A minibinder against pyruvate synthase subunit PorC of Methanothermobacter thermautotrophicus

Target sequence: MIEIRFHGRGGQGAVTAAEILAKAAFEDGKYSQAFPFFGVERRGAPVMAFTRIDDSPVRRRYQVYNPDYVVVLDEGLVDVVDVFSGLKDDGVVVLNKSGDFQGGDVKVHTIDATGIALETLGRPIVNTVMLGAFAGVTGLVSIDSLIKIIKETFPGKIGEKNAEAARMAYEEIEKLRVNM

Starting binder, 66 residues: DDDDLDWIFIDFHRDEDDGKPKIVIFAKNSRDNPEAKRYLADVKDRMARRYGLDPDDIRIEDEDDD

Predicted starting complex, target first:
């Protein structure tokens, strides 16, 4: 069982990202679960969503308290929310940030997903870009299944550009791993 | 406490016999939260269009249905 927590602000699509990840894992032949954390849904407010992935049917019916992975869509959240809360000892954070992040003992992978989104989409829509980075960091889902689900979620030219942005993030992470 | 929160779980499963998608939605304590009600209605529609969700695969549970 792998458990993922997403942190975003209202309007950044954290719930959509959790669903896309679950669908991509399912497309790869895994079992999965997605669910939001319900609170006041307002633009700009902190929000959470969750994905579970396993080789067996998911039967859990409660929040993710001890994630294996955390995905942070907005750099500013690290100053407002404890995004490291309950993270397992060898857990990993994927953070939307230009440059490095000093996470102490916590392993943090950064990617400038905002920069990639502006280059490809012309807007700072980062949730699909961060999924591409996540796939590159973890290998939990294939980039091909992720691209397929992204294009189904956002049809037409918007879906093609989201898929391009996700692939760029995936490849950037893969290049870093090869050169280390 | 988690028992006091509204929950909507989307489970991506397969039929054990034929391997076809079997999407199950579990909703707990969602009847008084407008945000949860909107999400439940929306996700039901999206999953039905993508996977052919049966209304019988949507389970609305309270404290006595566990």
């Amino acid at each position: 069982m792998i458990e993922i927590r997403f942190h975003g602000r209202g309007g950044q699509g954290a719930v959509t990202a959790a669903e896309i990840l679950a669908k991509a894992a399912f497309e790869d032949g895994k079992y999965s679960q997605a669910f939001p954390f319900f609170g006041v849904e307002r633009r700009g407010a902190p929000v959470m969503a969750f994905t579970r992935i396993d080789d067996s049917p998911v039967r859990r019916r409660y929040q993710v308290y001890n994630p294996d992975y955390v995905v942070v869509l907005d750099e500013g959240l690290v100053d407002v929310v404890d995004v490291f809360s309950g993270l397992k000892d060898d857990g990993v954070v994927v953070l939307n940030k230009s440059g490095d992040f000093q996470g102490g003992d916590v392993k943090v992978h950064t990617i400038d997903a905002t920069g990639i989104a502006l280059e490809t989409l012309g807007r700072p829509i980062v949730n699909t870009v961060m999924l591409g980075a996540f796939a590159g960091v973890t290998g939990l889902v294939s980039i091909d299944s992720l691209i397929k689900i992204i294009k189904e979620t956002f049809p037409g030219k918007i879906g093609e550009k989201n898929a391009e942005a996700a692939r760029m993030a995936y490849e950037e992470i893969e290049k870093l791993r090869v050169n280390m | 406490d988690d028992d006091d929160l509204d929950w909507i779980f989307i489970d991506f499963h397969r039929d054990e016999d034929d391997g076809k998608p079997k999407i199950v939605i579990f909703a707990k304590n969602s009847r008084d939260n407008p945000e949860a009600k909107r999400y439940l209605a929306d996700v039901k529609d999206r999953m039905a269009r993508r996977y052919g969700l049966d209304p019988d695969d949507i389970r609305i549970e309270d404290e006595d249905d566990d």

The site spans the target's 31–36 strand, the helical surface around E19, K23 and F26, a second helical patch at I149 and E152, and loops bearing F37, F38, R61 and Y65. The binder's first strand pairs with the target strand, with its second strand and helix alongside. All structures and binding outcomes here are computed, and none is measured.

Each variant is made from, and compared with, the template, meaning the best design so far. Below, residues belong to the binder unless assigned to the target.

(1) D6R/R14H leaves predicted affinity essentially unchanged. Loop residue 6 rests against target F38 with either charge. On the first strand, H14 still meets target F26 and Y31 but lacks the arginine's hydrogen bonds to the backbone of target F26, G29 and K30, which therefore seem dispensable. The starting design remains the template.

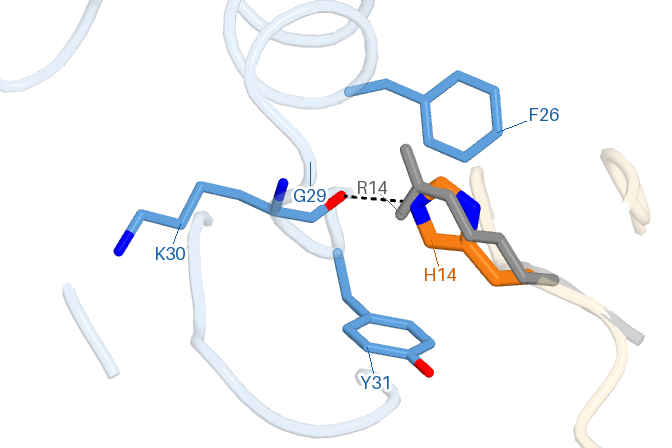
R14H beside target F26, G29, K30 and Y31, with the old side chain gray, the new one orange and target residues blue. In every panel, a dashed line is a polar contact in that particular model; a bond that most other predictions lack is treated as absent in the text.

(2) I8L/P21L is inferior by the score. L8 keeps the first strand's contact with target F38, and L21, on the second strand, touches target K23 as well as F26. However, H13 loses target P57 and V58. Giving up a strand-favoring isoleucine or a rigid proline may shift the sheet.

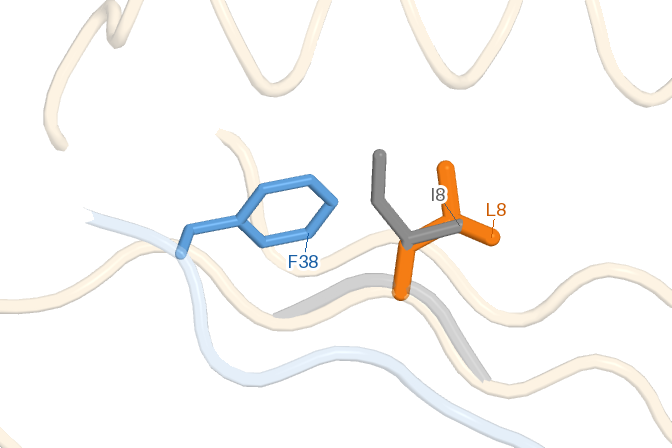
I8L beside target F38.

(3) I8F/R14L is predicted to be severely damaging. The complex cannot be modelled reliably, so no new contacts can be assigned. Phenylalanine may crowd target F38, or leucine may suit the backbone polar groups near target G29 poorly.

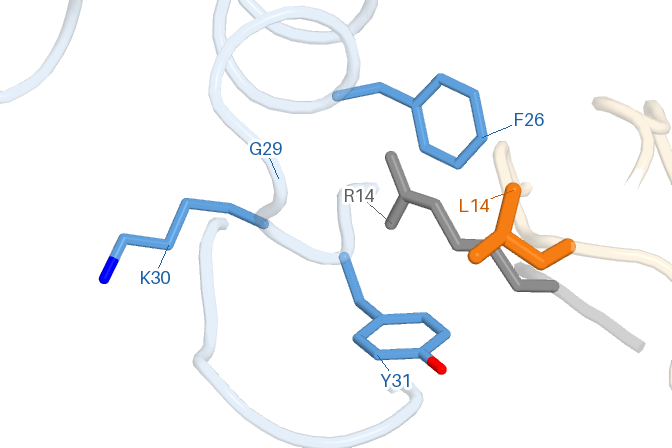
R14L with target F26, G29, K30 and Y31.

(4) With F12G/A36G, predicted binding is far weaker, and again no trustworthy pose emerges. In the template, F12 lies against target A22, K23, F26 and S32 and pairs with the S32 backbone, while helical A36 touches target F38. Glycines probably strip away this packing and loosen both strand and helix.

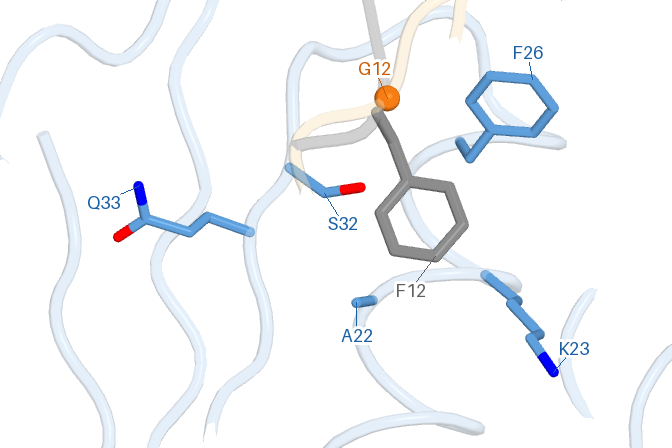
F12G with target A22, K23, F26, S32 and Q33.

(5) Predicted affinity is much lower for F26M/Y51W. M26, on the second strand, preserves the contact with target R61. In the helix, W51 leaves target F26 for target E19, K23, I149 and E152, while distant D2 loses target Y65. The larger ring may displace the binder.

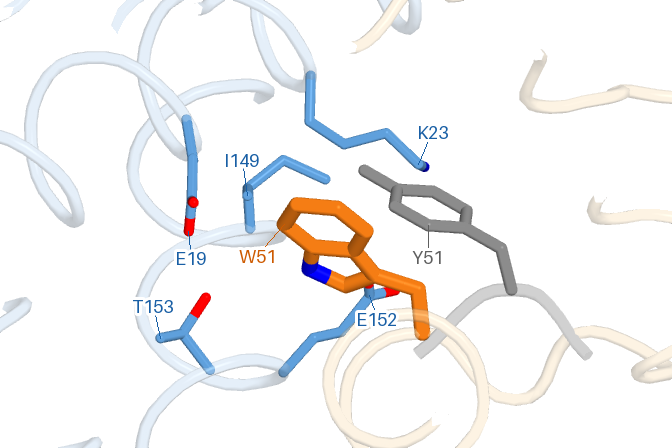
Y51W with target E19, K23, I149, E152 and T153, the old binder laid onto the new pose.

(6) D2L/R38K is markedly inferior by the score. Leucine cannot form the D2 hydrogen bond to target Y65, and it finds no stable partner. K38 loses the helix arginine's marginal contact with target E41. L5 and W7 also release target F37, suggesting that D2 helps hold the N-terminal segment in place.

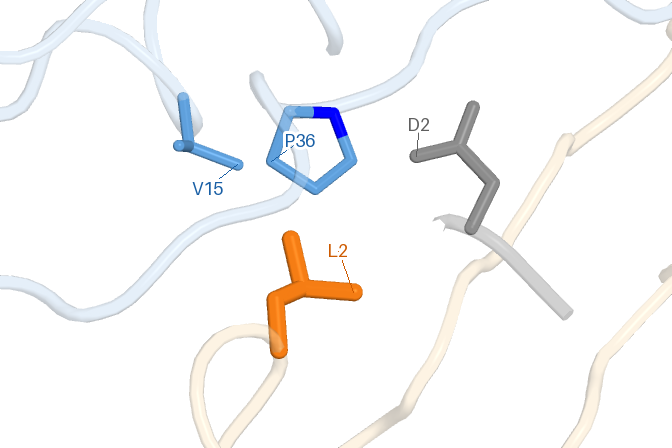
D2L with target V15 and P36, the old binder laid onto the new pose.

(7) L5R/R50F is predicted to be advantageous. Loop residue R5 retains the contact with target F37 and adds a hydrogen bond to the target F38 backbone. In the helix, F50 trades salt bridges with target E27 and E152 for packing against target K23, I149 and E152, and removes a positive charge near target K148. The carbon-rich parts of these side chains plausibly suit a ring, although either mutation could supply the gain. This variant becomes the template.

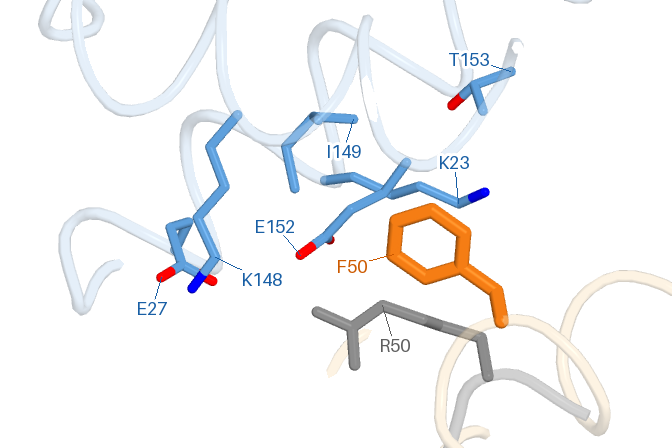
R50F among target K23, E27, K148, I149, E152 and T153.

(8) E35Y/F50L gives weaker predicted binding. Helix residue Y35 lies against target E41, without the glutamate's packing on target F38 or its hydrogen bond to the target G39 backbone. The smaller L50 still touches target K23 and E152 but no longer reaches target I149, so it may underfill this patch.

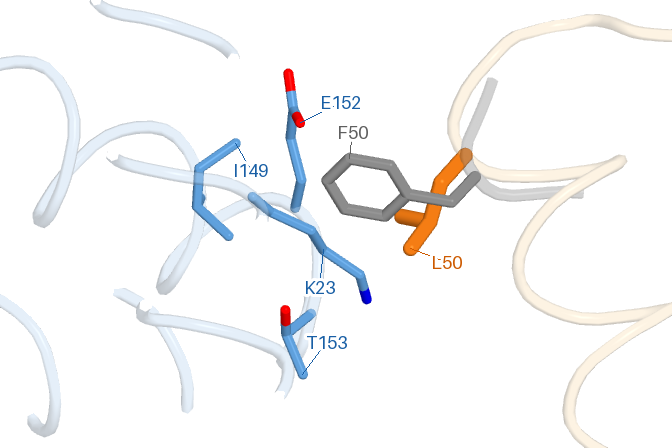
F50L with target K23, I149, E152 and T153.

(9) For I8L/A36W, predicted affinity is lower. L8 moves from target F38 to P36, and W36 makes no lasting contact where alanine touched target F38. D2 also loses its hydrogen bonds to target Q63 and Y65. Tryptophan may be too large here, but both variants containing I8L fall behind, so the leucine is also suspect.

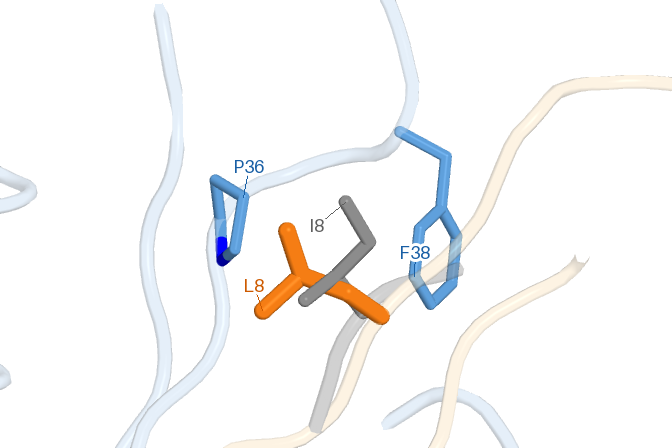
I8L beside target P36 and F38.

(10) F26W/N33V is predicted to be tolerated. W26 lies against target R61 as phenylalanine does, and loop residue 33 only grazes target F38 in either form. Neither mutation gains a partner, consistent with the unchanged standing. The template is retained.

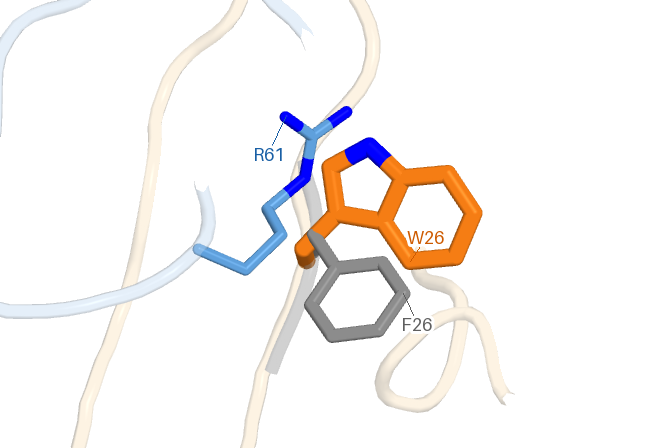
F26W against target R61.

(11) F9Y/Y51M is inferior by the score. Y9 keeps the first strand's packing against target Q33, F35, R61 and Y62 and adds hydrogen bonds to the backbone of the last two. M51 still touches target F26, but neighboring F50 loses target E152. The new bonds may not repay the burial of a hydroxyl, or methionine may support the helix less well than a ring.

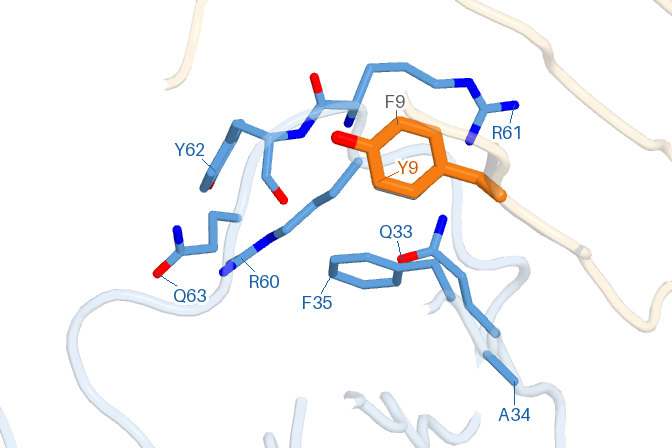
F9Y with target Q33, A34, F35 and R60 through Q63.

(12) Predicted binding is about the same with F26T/E35A, and the template stays. T26 both packs against and hydrogen-bonds to target R61. A35 touches target E41 but gives up target F38 and G39. Unless the effects cancel, neither original side chain is essential, which points toward Y51W in variant 5 and toward F50L or tyrosine's bulk in variant 8.

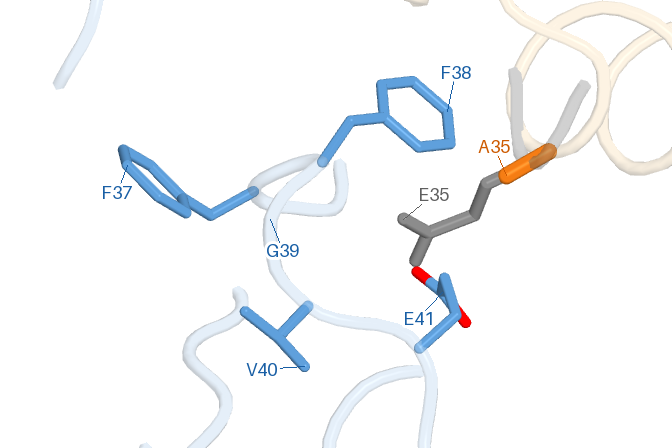
E35A beside target residues F37 through E41.

(13) H13E/L40F is superior by the score. On the first strand, E13 lies against target Y31, whereas histidine touches target P57. Helix position 40 has no persistent target contact before or after. Elsewhere, K28 and N33 gain hydrogen bonds to the backbone of target R61 and G39, respectively. F40 might adjust the binder's internal packing, but the contacts do not single out a cause. Both mutations enter the template.

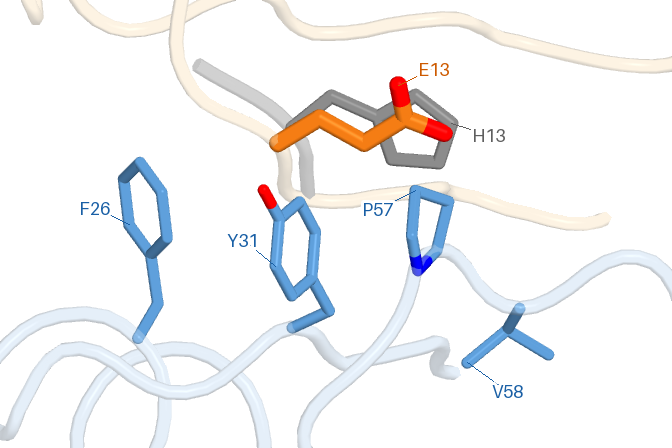
H13E with target F26, Y31, P57 and V58.

(14) D11N/N29I lowers predicted affinity. N11, on the first strand, keeps the hydrogen bond to target Q33 and adds one to the target V58 backbone, but being neutral it forfeits the salt bridge with target R61. Loop position 29 stays out of steady contact, and the K28 and N33 hydrogen bonds disappear. The missing charge is a plausible cause, though an altered loop could contribute.

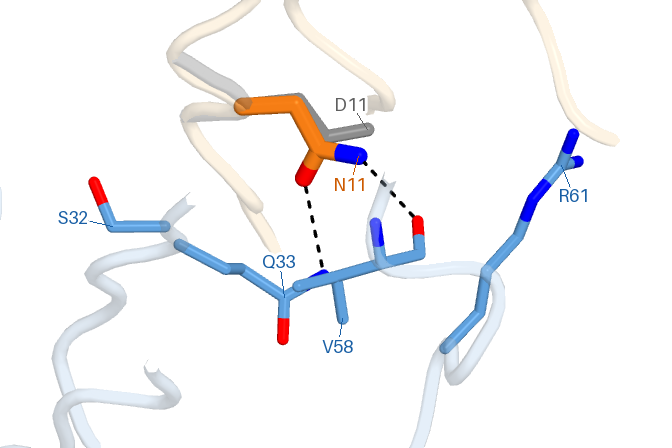
D11N with target S32, Q33, V58 and R61.

(15) F9V/Y39N makes predicted binding much weaker. V9 retains target Q33, F35 and R61 but falls short of target Y62. In the helix, N39 loses the tyrosine's packing against target V15, P36 and F38 and its hydrogen bond to target E19. I8 also releases target F38. Shrinking both aromatic residues probably leaves gaps on either side of the paired strand.

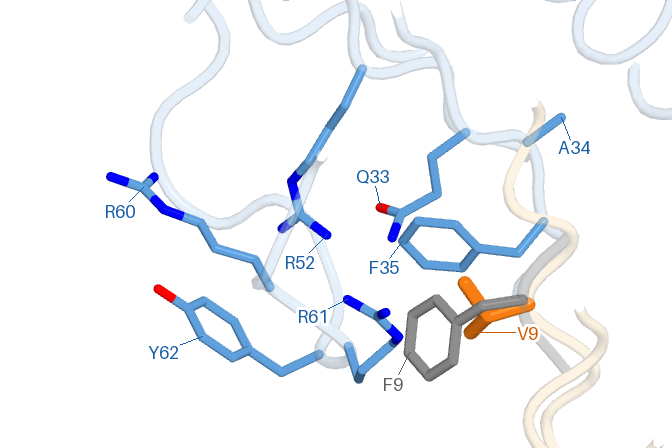
F9V with target Q33, A34, F35, R52, R60, R61 and Y62.

The best design is variant 13, which carries L5R/H13E/L40F/R50F. It is superior to the starting binder by the score, and its interface is modelled with confidence.

Final sequence: DDDDRDWIFIDFERDEDDGKPKIVIFAKNSRDNPEAKRYFADVKDRMARFYGLDPDDIRIEDEDDD

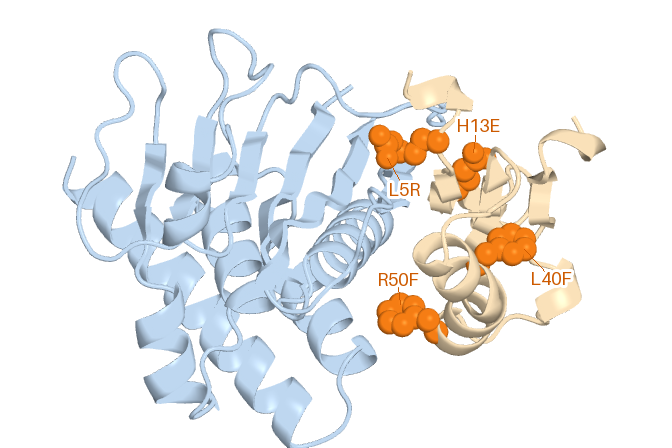
The final complex, with the target pale blue, the binder pale orange and side chains differing from the start as orange spheres.

The predictions favor a binder strand paired to target S32 and A34 through F12 and I10, surrounded by aromatic packing. F9 lies against target F35 and Y62, F12 against target A22, K23 and F26, Y39 against target V15, P36 and F38, and F50 against target K23 and I149. I8 and a small A36 suit target F38, and Y51 suits target F26. The favored polar residues are aspartate at 2 for target Q63 and Y65, aspartate at 11 for target R61, and arginine at 5 for the target F38 backbone. E13 and F40 are favored together, while positions 6, 26 and 33 appear permissive.

Because mutations come in pairs, individual assignments remain inferences. The predictions argue against shrinking the aromatic residues at 9, 12, 39 and 50, placing tryptophan at 36 or 51, replacing I8 with leucine or phenylalanine, and removing the charge at 2 or 11.